# Designing a minibinder for SixA

The target is SixA, a bacterial phosphohistidine phosphatase. The site of interest consists largely of loops, where an aromatic ring and neighbouring prolines lie among charged side chains.

Target sequence: MQQILHIVRHAHASTAEPDEDRPLSQKGERQIDRLCQALRGKSLVAPNEIWHSDLKRAIETAQQLADGLELSAPLKTVDGLRPFDDPIAAAEIVDDSTHDLMVVGHEPNLSSLAAHLITGMQTLECVVFQKASILCLKRLKVGPQATPWQIEWHLHHRLFK

The starting binder has 82 residues and three helices: SPVYERMKEYLRRQKPRFLAFIKKKLPDADAAEVDYYFNAILSFLDFVAANGIDIYNGDQSPLTKFRRLLRKILLEFLAEVT

This is the structural model for those sequences.
């Protein structure tokens, strides 16, 4: 069966202490609004679940995307999506899944995660995640057999200024 | 913990970007001094792994002041790039 994965780097965040409580800035909110205006009604983003790190900026990015795209997918905090978490742990959870997902996280974790999923080598960074960008990966999975994850598209909010 | 080892590896891979950031924060520093601060921040991560990232603000010692500067530079860089 075909499986779609969206990998999202959180939007611009304001300063605050402690780091885990840094909210999205007004700039970050506008970045997400641009993405939502561009993607709404196109059926390009329809995950069954939205996974995010426990950091406020990732939670708010996930929530604002879900609201702006009118997604009914449940939001879940998932371990392994913090900036310096082990990307292989997150990759294993993604690889074990059988439905469409959105994952919201941070650099450098997301670049290593994407490299692992696409190439099998987390150090072969092949994707640049700007803040408020969305990478779409696709694979075919039949039981334990799967194709590599392949890039379907990669979008940044500035394309829609 | 493995988190701080991954941070150090990331900083090494991003060394040109981080040196430029240090120079921006310390514009009077020459190339040798900028490289010194880069390595000092790597060593600071070993200190944080043992002692935590919080530094007592009431202590006015030169070492504590230096560690507060290293923490400030590091956290500002990480906020920009992560």
């Amino acid at each position: 069966m075909q499986q779609i994965l969206h990998i999202v780097r959180h939007a611009h965040a304001s300063t605050a202490e402690p780091d885990e409580d840094r909210p999205l800035s007004q700039k970050g909110e506008r970045q997400i609004d641009r993405l939502c205006q561009a993607l709404r009604g196109k059926s390009l983003v329809a995950p069954n679940e939205i996974w995010h790190s426990d950091l406020k900026r990732a939670i708010e990015t996930a929530q604002q995307l879900a609201d702006g795209l009118e997604l009914s997918a449940p939001l879940k905090t998932v371990d392994g999506l913090r900036p310096f978490d082990d990307p292989i742990a997150a990759a294993e959870i993604v690889d074990d899944s059988t439905h469409d997902l959105m994952v919201v996280g941070h650099e450098p974790n997301l670049s290593s995660l994407a490299a692992h999923l696409i190439t099998g080598m987390q150090t072969l960074e092949c994707v640049v995640f700007q803040k408020a960008s969305i990478l779409c990966l696709k694979r075919l999975k039949v039981g334990p057999q799967a194709t590599p994850w392949q890039i379907e598209w990669h979008l940044h909010h500035r394309l829609f200024k | 913990s493995p988190v701080y080892e991954r941070m150090k590896e990331y900083l090494r891979r991003q060394k040109p970007r981080f040196l430029a950031f240090i120079k921006k924060k310390l514009p009077d520093a020459d190339a040798a001094e900028v490289d010194y601060y880069f390595n000092a921040i790597l060593s600071f991560l070993d200190f944080v792994a043992a002692n935590g990232i919080d530094i007592y603000n009431g202590d006015q010692s030169p070492l504590t002041k230096f560690r507060r500067l290293l923490r400030k530079i590091l956290l500002e860089f990480l906020a920009e790039v992560t």

Every structure described here, and every gain, loss or lack of change in binding, is estimated by computation rather than measured.

At the start, binder residues Met7, Tyr10, Leu78 and Thr82 gather around target Phe84, whose backbone takes a hydrogen bond from binder Arg6. Binder Arg13 forms a salt bridge with target Glu125, and the binder's C-terminal backbone hydrogen-bonds to target Arg9, His10, Glu107 and Lys131. Each variant is made from, and compared with, the best design so far, called the working design.

## Helix 2 and the face toward target Phe84

The predicted outcome of L45V is a gain in binding to SixA. Neither leucine nor the smaller valine at this helix 2 position keeps contact with the target, so the effect is presumably indirect. Binder Tyr56 now rests against target Asp19, the backbone hydrogen bond to target Lys131 passes from binder Glu80 to Ala79, and binder Val81 loses its bond to target Arg9. L45V enters the working design.

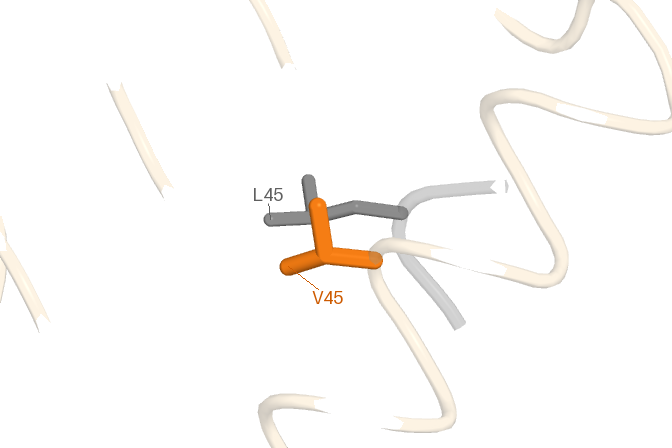
L45V, with the old side chain gray and the new one orange; target residues, blue in the close-ups, are too distant to appear here. Throughout, dashed lines are the polar contacts of just the one model drawn; only those that persist from model to model count as bonds in the text.

Per the model, V3A+R6S+Y56S probably impairs recognition of the target. Position 3 of helix 1 only grazes target Phe84 either way. Ser6 still touches that residue but loses arginine's hydrogen bond to its backbone and the contact with target Asp86, while loop residue Ser56 lets go of target Asp19. Both serines seem too short, and added hydrogen bonds from the binder's C-terminal backbone do not compensate.

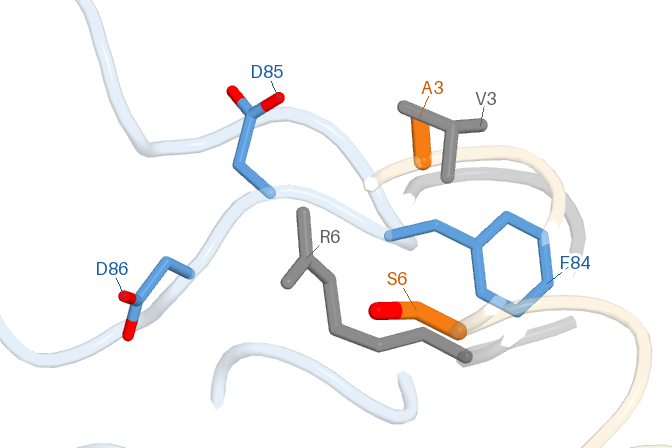
R6S and V3A beside target Phe84, Asp85 and Asp86.

As a variant of the working design, Y10R+V81P is predicted to be a far weaker binder. Binder Tyr10 lies against target Phe84 and Pro108, and Val81 brushes target Arg9 and Glu107. The variant cannot be placed reliably on SixA. Arginine brings charge to a nonpolar patch and proline may distort the end of helix 3, so either could be responsible.

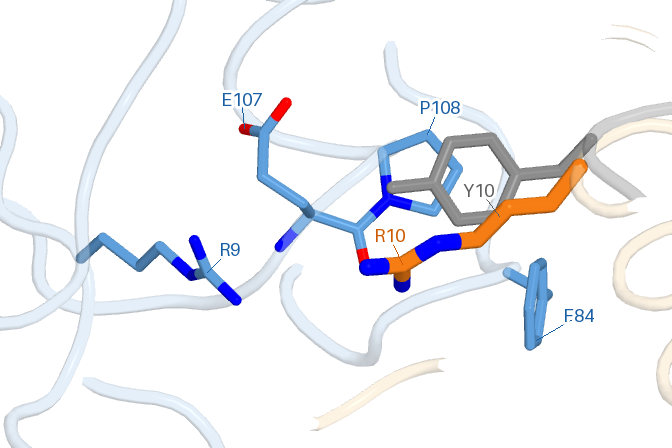
Y10R overlaid on the earlier pose, with target Arg9, Phe84, Glu107 and Pro108.

## The framework behind the interface

In the F44L+L63F variant, the modelled interaction with the target is strengthened. Helix 2 gives up an aromatic ring at position 44, and loop position 63 acquires one. Neither position engages SixA steadily before or after, so the contacts do not explain the gain. Both substitutions are carried forward.

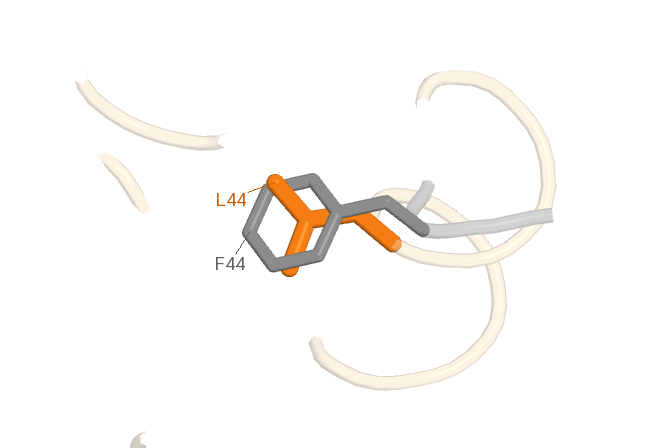
F44L, with no target residue near enough to draw.

For R17Q+Y36E+F38Y, computed binding probably deteriorates. These positions in helices 1 and 2 have no lasting target contact, yet the interface shifts. Binder Arg71 loses a salt bridge to target Glu17. Backbone bonds from binder Ala79 to target Lys131 and from Thr82 to target Arg9 give way to bonds from Val81 to target Arg9 and from Thr82 to target His10.

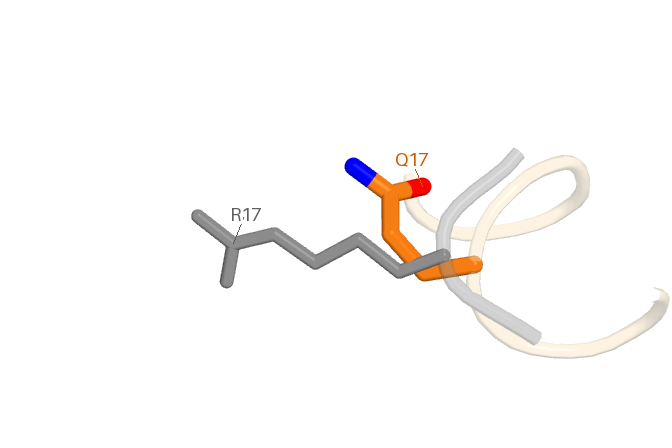
R17Q, with no target residue in range.

The expected outcome of F38Y alone is no real change in binding. The added hydroxyl finds no steady partner on SixA, although the backbone of binder Val81 gains a bond to target Arg9. The previous loss therefore probably involves R17Q or Y36E. The working design keeps Phe38.

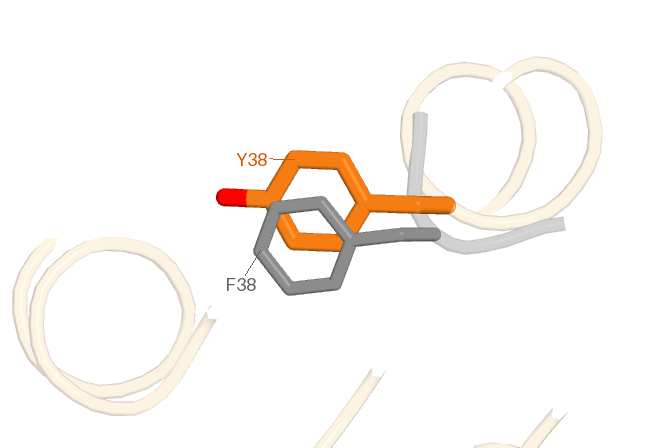
F38Y, with no target residue close enough to show.

According to the model, P16R+P62Q probably impairs recognition severely. Neither proline, in helix 1 or in the loop, holds on to the target, but the variant has no dependable bound arrangement. Proline restricts the backbone, so either one might help set the binder's shape.

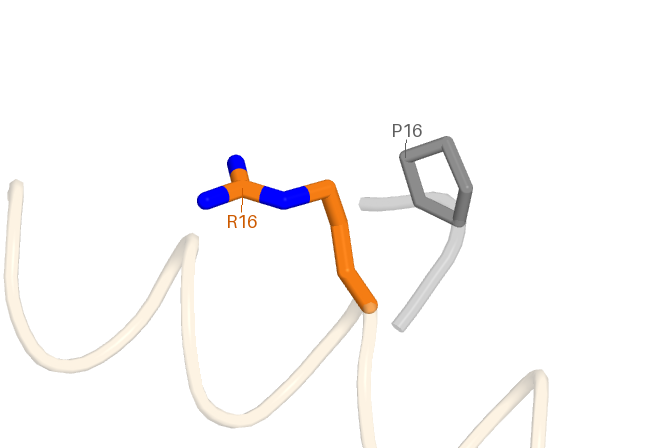
P16R overlaid on the earlier pose, with no target residue nearby.

Relative to the working design, R17Q+F38Y+I55V is a weaker predicted binder. None of these residues, old or new, makes steady contact with SixA. Once more binder Arg71 parts from target Glu17 and Ala79 from target Lys131, while Val81 bonds to target Arg9. Both variants with these losses contain R17Q, which suggests a role for it without isolating one.

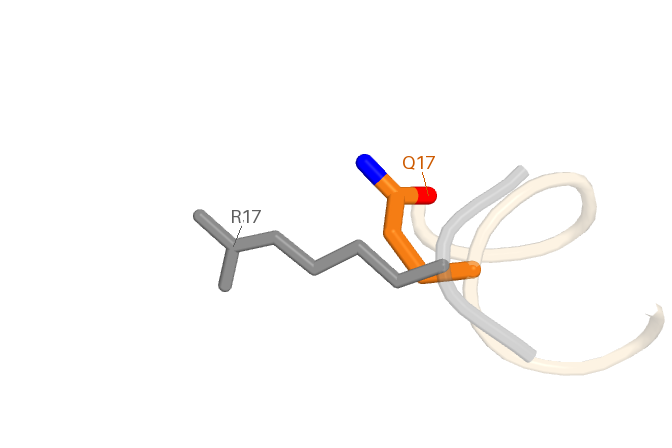
R17Q, shown without target residues.

In the P16R variant, the computed interaction is greatly weakened. Again no reliable complex emerges, so this substitution suffices without P62Q. Since Pro16 has no steady target contact, helix 1 may need its geometry or may tolerate arginine poorly there.

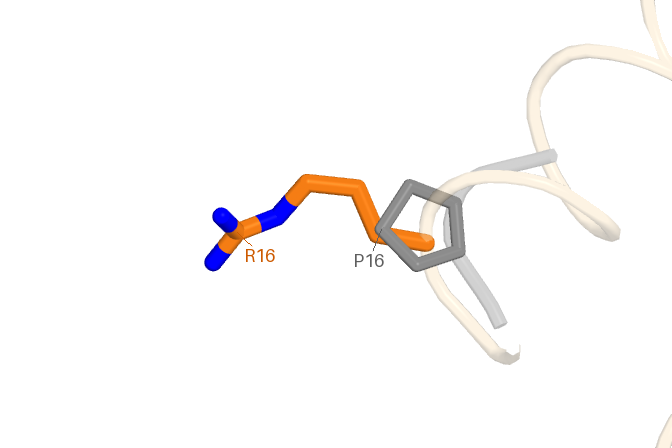
P16R, with no target residue within drawing distance.

For L19E+V34A+Q60P, predicted binding probably improves. The substitutions lie in helix 1, helix 2 and a loop, all without steady target contact before or after. Glutamate and alanine suit helices, and proline could stiffen the loop, but the contacts offer no explanation and the credit cannot be divided. All three join the working design.

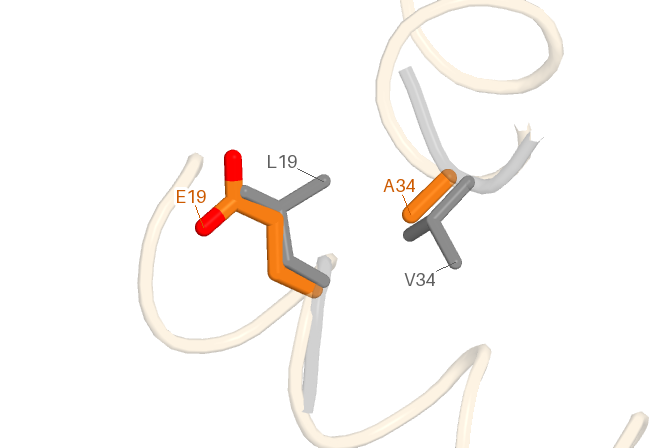
L19E and V34A, with no target residue in range.

## Helix 1, the C-terminus and the flanking loop

The predicted outcome of R6V+Y10Q+A79L is a large loss of binding. In the working design, Arg6 lies along target Phe84, Asp85 and Asp86, Tyr10 covers target Phe84 and Pro108, and the Ala79 backbone bonds to target Lys131. The variant's placement is too uncertain to assign contacts. Valine lacks arginine's reach and charge, and glutamine lacks tyrosine's ring, so the hold around target Phe84 plausibly suffers.

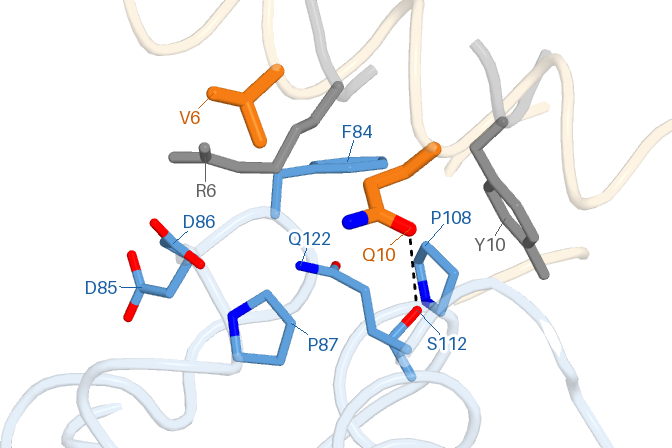
Y10Q and R6V with target residues including Phe84, Asp85, Asp86 and Pro108.

Per the model, R17V+A29V+F38Y probably impairs recognition. None of these positions keeps contact with SixA, and a new backbone bond from binder Val81 to target Arg9 does not explain the loss. Because F38Y is neutral in an earlier background, suspicion falls on the valines, one in helix 1 and one in a loop.

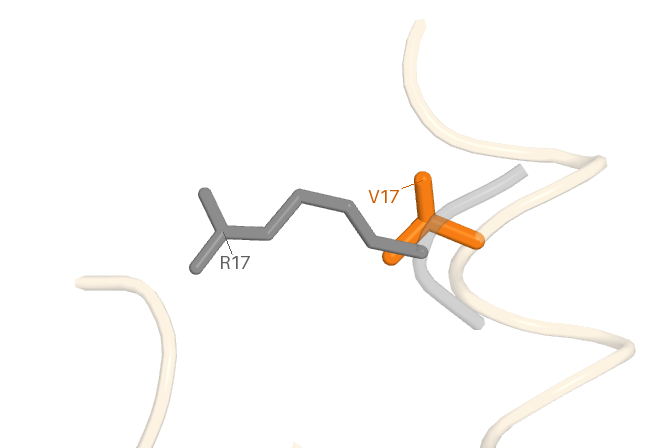
R17V, with no target residue near enough to draw.

As a variant of the working design, V3I+A79L is expected to bind more weakly. Leu79 in helix 3 keeps the backbone bond to target Lys131 and adds contacts with target Ala13, Thr15, Arg22 and Arg57, while the backbone of binder Leu75 bonds to target Arg22. Ile3 only skims target Phe84 and Asp85, and binder Arg6 loses its contact with the latter. Extra contact need not help: leucine may fit poorly in such polar surroundings, though V3I could also be the cause.

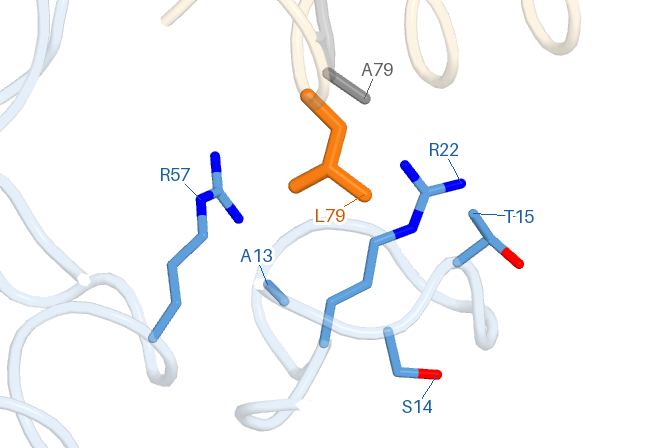
A79L among target Ala13, Ser14, Thr15, Arg22 and Arg57.

In the I55V variant, the modelled interaction is weakened. Neither side chain at this loop position engages the target steadily, yet trimming one carbon separates binder Tyr56 from target Asp19 and binder Arg6 from target Asp85. Ile55 probably supports the residues that do meet SixA.

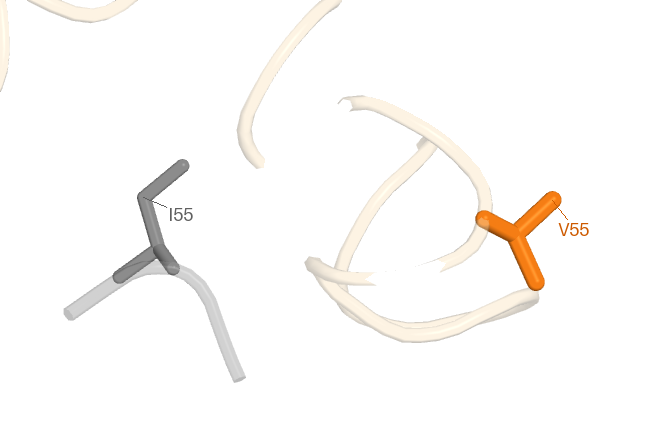
I55V, with the old binder overlaid on the new pose and no target residue nearby.

For R13G+A79G+E80M, computed binding probably deteriorates sharply. Gly13 loses the salt bridge to target Glu125, and Gly79 merely brushes target Arg22 and Lys131, without the backbone bond. Met80 keeps a faint contact with target Lys131 but not Arg9. Binder Arg6 no longer lies against target Phe84 and Asp85, and Tyr56 trades its packing against target Asp19 for backbone bonds to target Asp19 and Glu20 and contact with target Leu55. Lost charge pairing and helices loosened by glycine are both plausible causes.

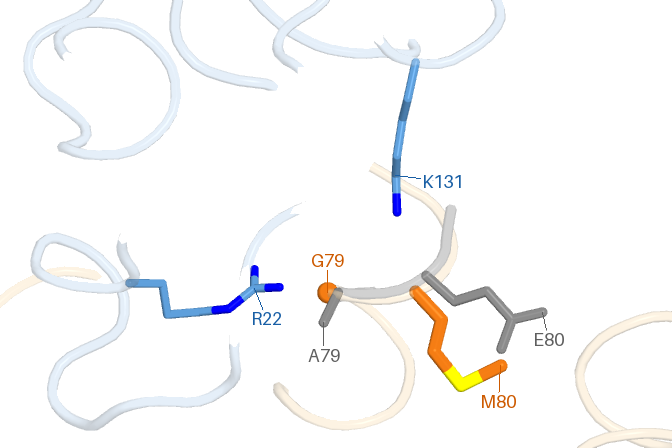
A79G and E80M beside target Arg22 and Lys131.

The expected outcome of R6Q+N57H is a large loss of binding. In the loop, His57 preserves asparagine's hydrogen bond to target Glu20 and also leans on that residue. Gln6 still touches target Phe84 but loses the bond to its backbone and the contacts with target Asp85 and Asp86. A shorter, neutral side chain at this acidic stretch is the likelier cause, although R6Q is not tested alone.

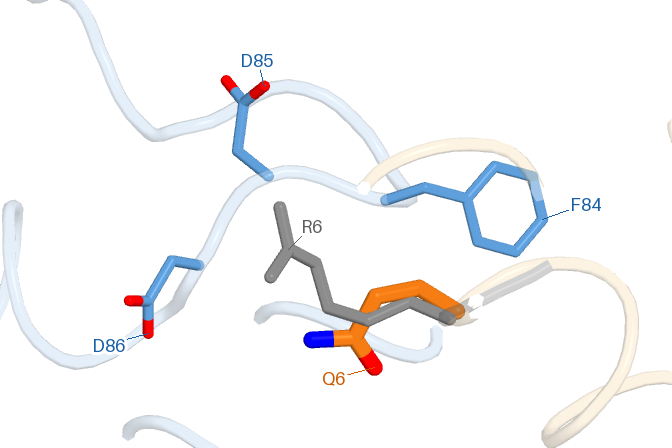
R6Q beside target Phe84, Asp85 and Asp86.

By the model's estimate, A79Y+E80Q+T82H probably impairs recognition severely. Binder Thr82 nestles against target Pro83, Phe84 and Glu107, with backbone bonds to target Arg9 and Glu107. Ala79 bonds to target Lys131, and Glu80 lightly touches target Arg9 and Lys131. The variant yields no trustworthy complex, perhaps because the new rings crowd the site or because a negative charge is lost beside basic residues.

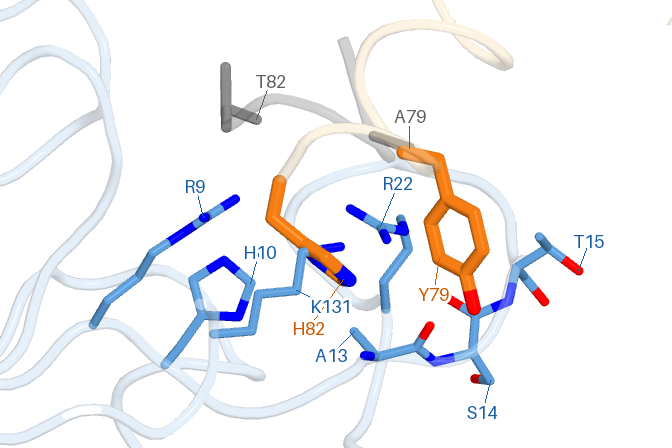
T82H and A79Y overlaid on the earlier pose, with target residues including Arg9, His10, Arg22 and Lys131.

## The whole interface

The best design overall carries L19E+V34A+F44L+L45V+Q60P+L63F. It is predicted to bind far better than the starting design, and its interface is modelled with confidence, although none of the substituted residues contacts SixA steadily.

Final sequence: SPVYERMKEYLRRQKPRFEAFIKKKLPDADAAEADYYFNAILSLVDFVAANGIDIYNGDPSPFTKFRRLLRKILLEFLAEVT

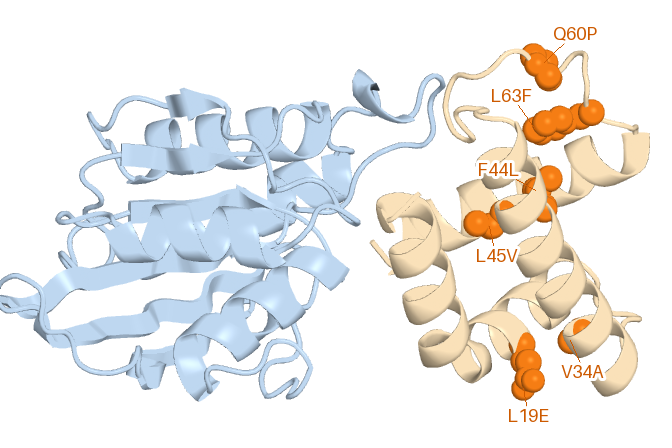
The final complex, with the target pale blue, the binder pale orange and side chains that differ from the start as orange spheres.

The predictions favor a binder that surrounds target Phe84 with nonpolar Met7 and Leu78, aromatic Tyr10 and compact Thr82. They favor long, positive side chains at binder positions 6 and 13, facing target Asp85 and Asp86 and target Glu125 respectively. The backbone of binder Ala79 and Thr82 holds target Lys131, Arg9 and Glu107, while the binder's aromatic Tyr56 and polar Asn57 meet target Asp19 and Glu20.

The predictions disfavor P16R and I55V individually. They also disfavor combinations that shorten binder Arg6, remove the Tyr10 ring, replace Arg13 or Arg17, or put glycine, proline or bulkier side chains in the last four residues. What they favor is keeping the contact residues and adjusting the framework behind them.